The starting design is a 78-residue, three-helix minibinder that sits against subunit F of an archaeal V-type H+-transporting ATPase.

Target sequence: MKVYAVGGATFVNGFILAGAEGVAVNTPEEAFKTIKELMGRPDVGLIIVSEDLSEKFRDELNDLRARKPTPLVYELSPPVGAPRKIDYRKLLRSVLGV

Starting binder: SFALFELVIKVFEHFAEVMKNMSEEERKSKINILKALLKLVKNIIKNMKLSPEEREEYEELKEVLEELIEALEKLEKQ

The binder's first helix lies across the target's strand residues L72, Y74 and L76 and reaches its helical stretch from Y88 to V95. The second helix covers target V3, A18 and L46. The third meets target Y88, L92 and L96 and forms salt bridges with R89. All structures and binding changes described here are computational predictions, not experimental observations. Each variant is compared with the reference, the best design so far.

## Position 29

Binder S29, in the second helix, only grazes target T70. What does the larger, nonpolar side chain of S29I do?

Predicted affinity is about the same, and the reference stays. Isoleucine settles against T70, while binder F2 loses target G81 and A82, so the changes may offset each other.

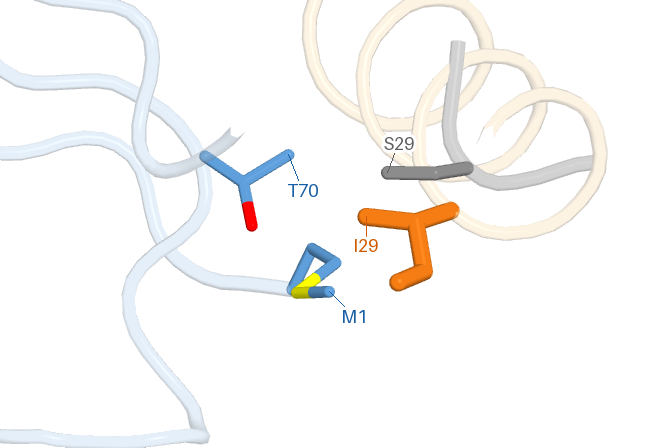
S29I beside target M1 and T70, with the old side chain gray, the new one orange and target residues blue. Here and below, any dashes link polar atoms that lie close in one sampled model; some don't hold up in repeat predictions, and the text doesn't count them.

## Position 14

Binder H14 rests on target L72 and Y74. How does H14I fare on this hydrophobic surface?

Computed binding goes down sharply. No reliable pose emerges, so there are no new contacts to interpret. Possibly a branched side chain cannot stand in for the flat, polar ring.

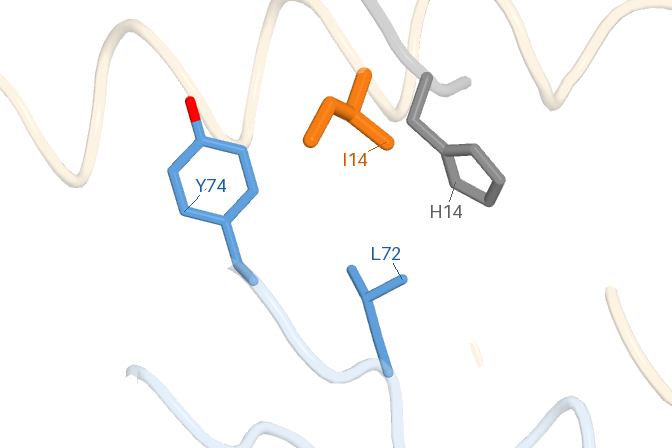
H14I with target L72 and Y74.

## Position 16

Binder A16 sits against target S94 and V95. What follows from the modest enlargement A16V?

The result is a large predicted loss, and the binder can no longer be placed with confidence. The helix may approach the target too closely here to admit valine.

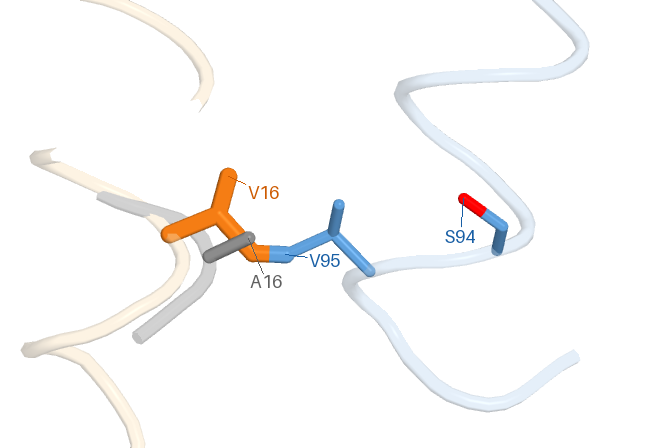
A16V with target S94 and V95.

## Position 5

Binder F5 leans on P83 in a target loop. What happens when F5I removes the ring?

Predicted affinity is much higher, and this variant becomes the reference. I5 only brushes target Y88, but binder E57 now lies against that tyrosine, while F2 loses target G81 and A82 and binder L7 loses target L46. Removing bulk may let the binder settle better around Y88.

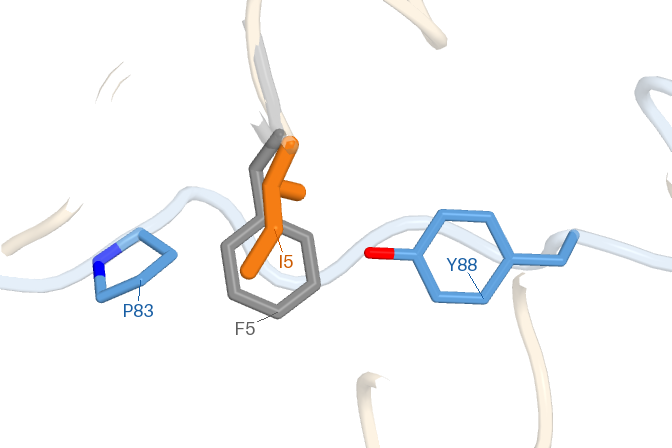
F5I with target P83 and Y88.

## An aromatic at position 16

With I5 in place, binder A16 still touches target S94 and V95. How does a ring, A16Y, compare?

It underperforms badly in silico. Tyrosine keeps both neighbours, but binder F12 loses target L92 and V95, and binder F15 loses target L72. As with valine, crowding is the likely problem.

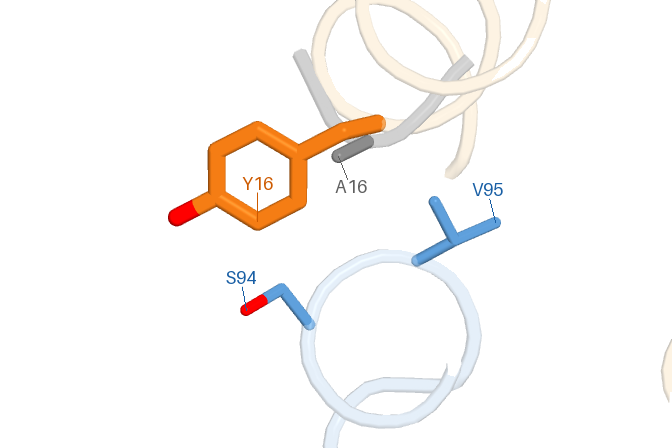
A16Y with target S94 and V95.

## Positions 9, 10 and 13

Binder I9 contacts target I86 and Y88. Binder K10 lies along target Y74 and L76 and hydrogen-bonds to the E75 backbone, while binder E13 skims target R84 and L91. What does I9V/K10L/E13V do?

Predicted affinity falls steeply. V9 retains only I86, L10 retains only Y74, and V13 hardly reaches L91. Binder H14 also loses a hydrogen bond to Y74. Shorter reach and lost polar contacts probably contribute, though no single substitution can be blamed.

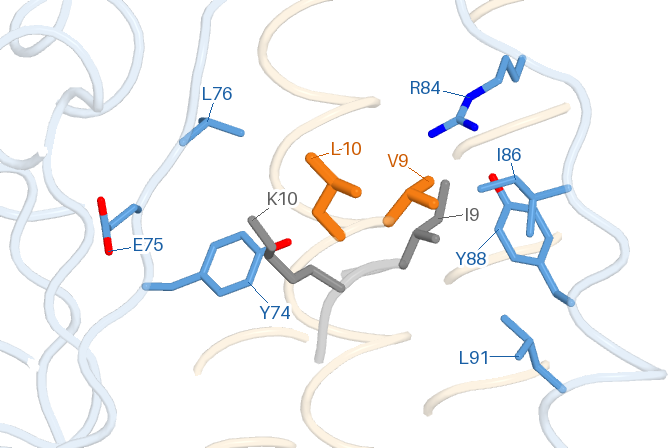
I9V and K10L among target Y74, E75, L76, I86 and Y88.

## Positions 9, 12 and 40

Binder I9 meets target I86 and Y88, F12 meets target L91, L92 and V95, and L40 meets target V3 and A18 through A20. How is I9E/F12R/L40F received?

Computed binding goes far down, with no dependable pose. Charges on hydrophobic surfaces could be costly, as could extra bulk at position 40, but these effects cannot be separated.

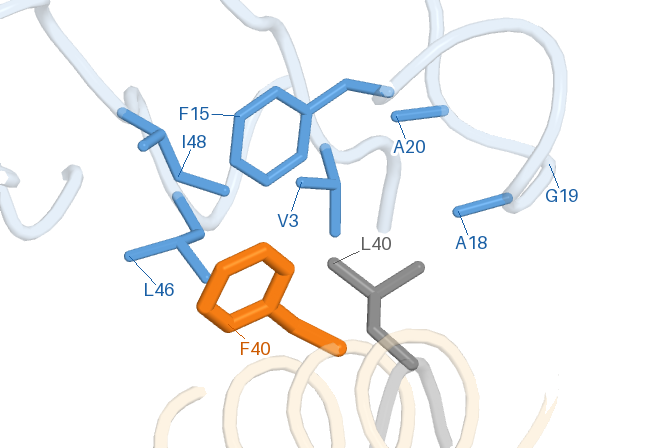
L40F with target V3, A18, G19, A20 and neighbouring residues.

## Position 57

Binder E57, in the third helix, touches target Y88 and hydrogen-bonds to it. Does removing the charge with E57N matter?

Predicted affinity is essentially unchanged, so the reference keeps E57. Asparagine preserves both the packing and the hydrogen bond, suggesting that a neutral polar group is enough.

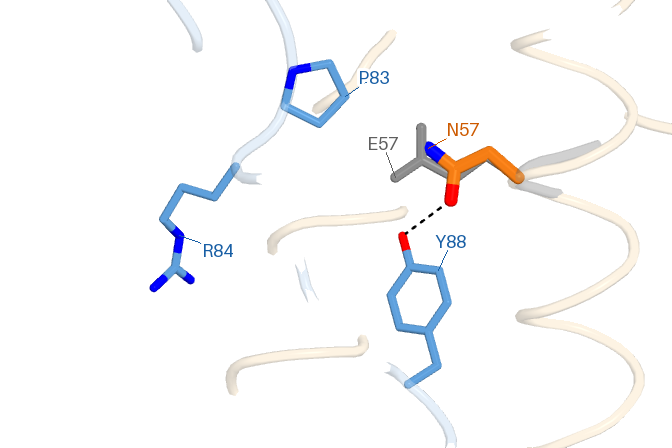
E57N with target P83, R84 and Y88.

## Positions 1, 4 and 60

Binder S1 has no lasting target contact, L4 grazes target F15 and A18, and binder E60 rests on target Y88. Where does S1N/L4F/E60V lead?

It brings a predicted loss. N1 stays free, F4 engages target F15, and V60 remains on Y88. Further along the first helix, contacts with target L92 and S94 disappear, as does the hydrogen bond to Y74. The combination may shift that helix.

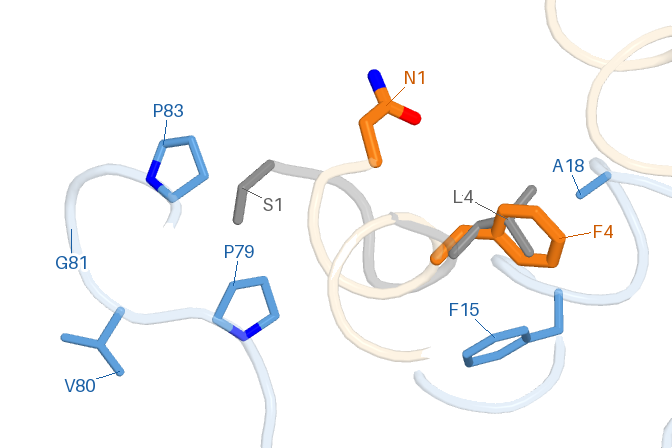
L4F and S1N with target F15, A18 and loop residues including P79 and P83.

## An aromatic at position 57

Binder E57 offers target Y88 both packing and a hydrogen bond. What if E57F offers a ring instead?

Predicted affinity is lower. Phenylalanine lies on target P83 instead of Y88, and binder F12 loses target L92 and V95. Taken with the asparagine result, this suggests the position suits a hydrogen-bonding partner for Y88.

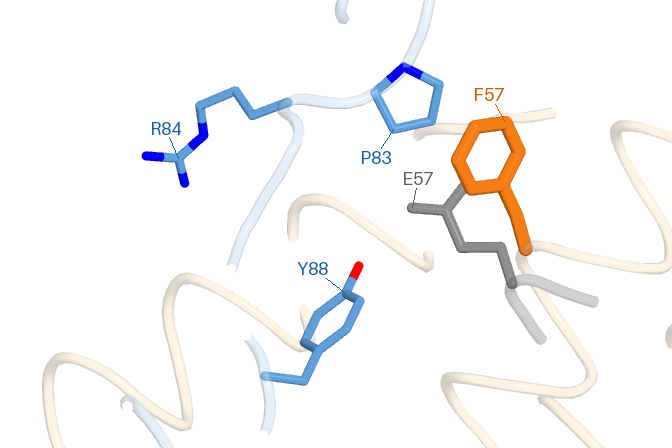
E57F with target P83, R84 and Y88.

## Positions 14, 16 and 63

Binder H14 touches target L72 and Y74, hydrogen-bonding to the latter. Binder A16 adjoins target S94 and V95, and binder E63 forms a salt bridge with target R89. What comes of H14Y/A16Q/E63Q?

The variant underperforms in silico by a wide margin. Each position keeps its neighbours, but Y14 lacks the hydrogen bond, and Q63 trades the salt bridge for a hydrogen bond and packing. Crowding by Q16 would fit the earlier results, although its effect is not isolated.

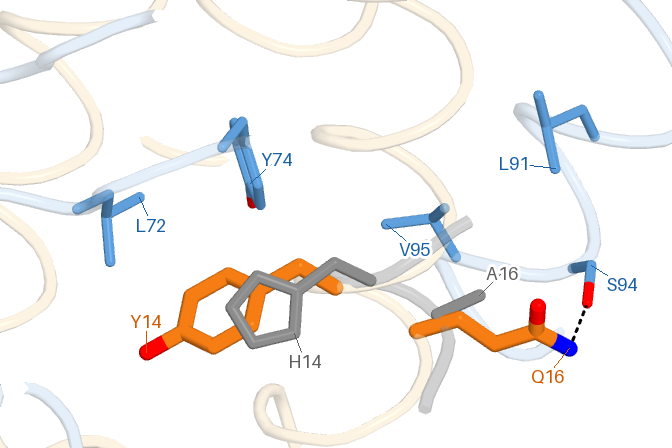
A16Q and H14Y with target L72, Y74, S94 and V95.

## Position 32

Binder N32 lies just within reach of target M1. What does the much larger side chain of N32W change?

Computed binding holds roughly level, and the substitution is not kept. Tryptophan spreads over target M1, G45 and L46, but binder H14 and F15 leave target L72. The added contact seems to come at the expense of existing packing.

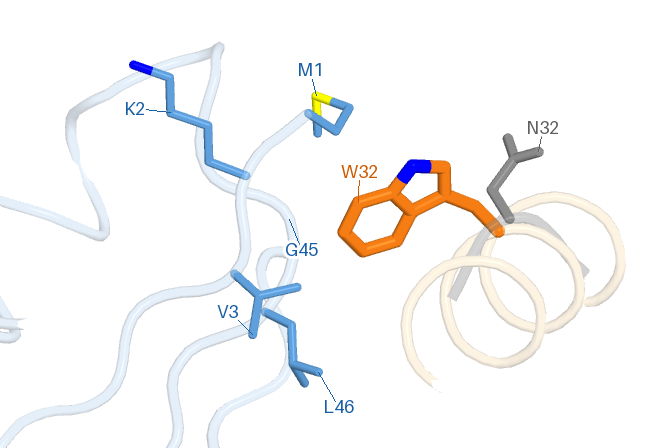
N32W with target M1, G45 and L46.

## Position 12

Binder F12 nestles among target L91, L92 and V95. How does the flexible chain introduced by F12M compare?

Predicted affinity rises, and F12M joins F5I in the reference. Methionine keeps the same partners, while binder E13 gains target L91 and binder L72 gains target L96. A pliable hydrophobic chain may fit this helical surface better than a rigid ring.

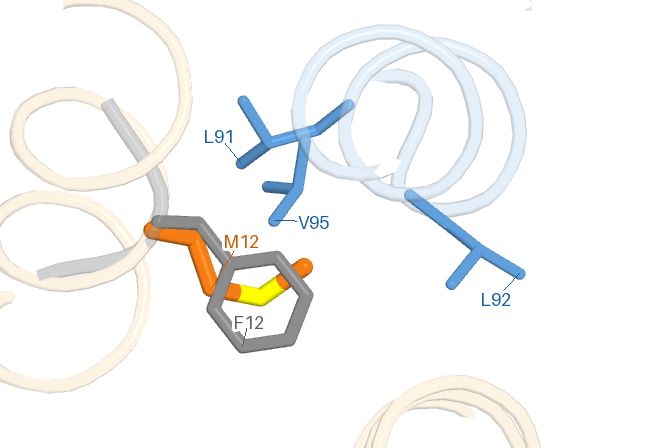
F12M with target L91, L92 and V95.

## Positions 7, 15 and 57

Binder L7 touches target I48 and Y74, binder F15 touches target L72, and binder E57 lies against target Y88 with a hydrogen bond. What does L7I/F15M/E57H produce?

It gives a predicted gain and becomes the reference. I7 contacts target I48 and L76, M15 turns to target V95, and H57 keeps the bond to Y88. Binder V11 and K30 pick up target L72, although hydrogen bonds to target Y74 and E75 vanish. Repacking may outweigh those losses, but the credit belongs to the set.

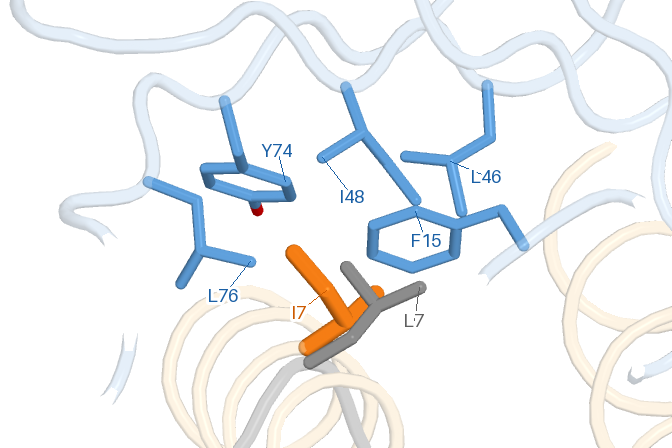
L7I with target I48, Y74, L76 and neighbouring residues.

## A charge at position 32

Binder N32 now rests on target M1. Does the negative charge of N32D make a difference?

Predicted affinity hardly moves, and N32 stays. Aspartate keeps the M1 contact, and binder H57 gains target P83. As with tryptophan, the position appears tolerant.

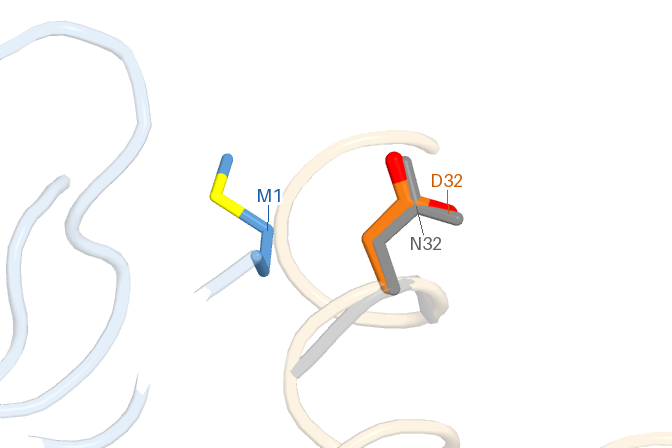
N32D with target M1.

## Position 2

Binder F2, in the loop before the first helix, lies on target A82 and P83. What does F2D do so near the chain's end?

Predicted affinity is far lower. Aspartate makes no sustained contact with the target, probably because a short, charged side chain cannot replace the ring's packing against alanine and proline.

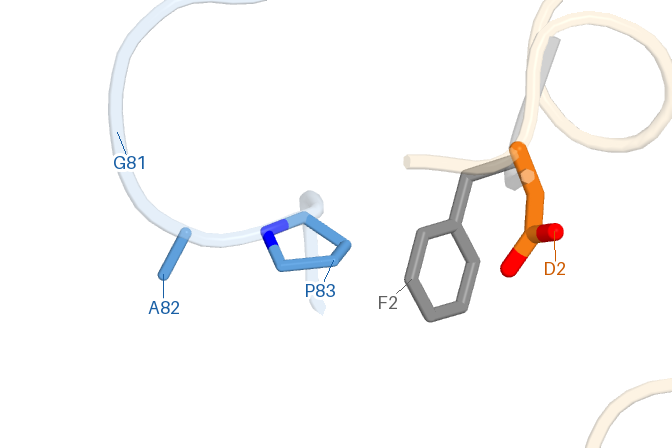
F2D with target G81, A82 and P83.

## The resulting design

The best design overall carries F5I/L7I/F12M/F15M/E57H. Its predicted affinity is much higher than the starting design's, and its interface is modelled with confidence.

Final binder: SFALIEIVIKVMEHMAEVMKNMSEEERKSKINILKALLKLVKNIIKNMKLSPEEREHYEELKEVLEELIEALEKLEKQ

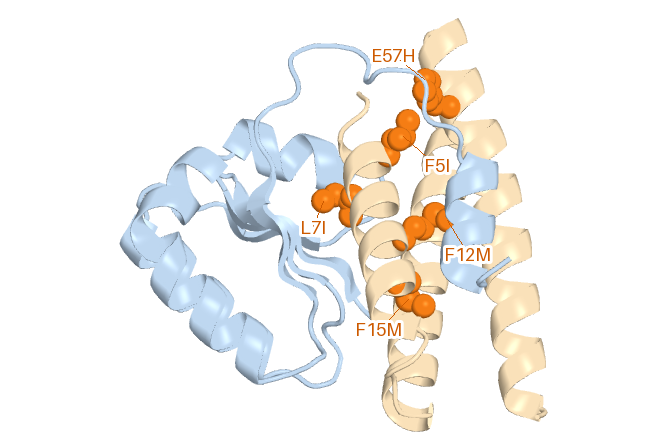
The final complex, with the target pale blue, the binder pale orange and side chains that differ from the start as orange spheres.

What does this target want from a binder? The predictions favor hydrophobic side chains that fit without crowding. On the binder, that means phenylalanine at position 2 against the target loop, isoleucine over phenylalanine at 5, methionine at 12 against target L91, L92 and V95, and a small alanine at 16. Binder I7 and M15 are supported only together with H57. Binder I9, L40, V64 and L68 supply further nonpolar contact, though their individual contributions are untested.

Among polar features, the predictions favor histidine over isoleucine at binder position 14 and a hydrogen-bonding side chain at 57 for target Y88. The best design also retains the salt bridges from binder E63 and E67 to target R89. They argue against enlarging binder position 16, placing aspartate at 2 or phenylalanine at 57 and, less certainly, introducing charges at 9 and 12. Extra bulk at 29 or 32 adds local contact without a predicted gain.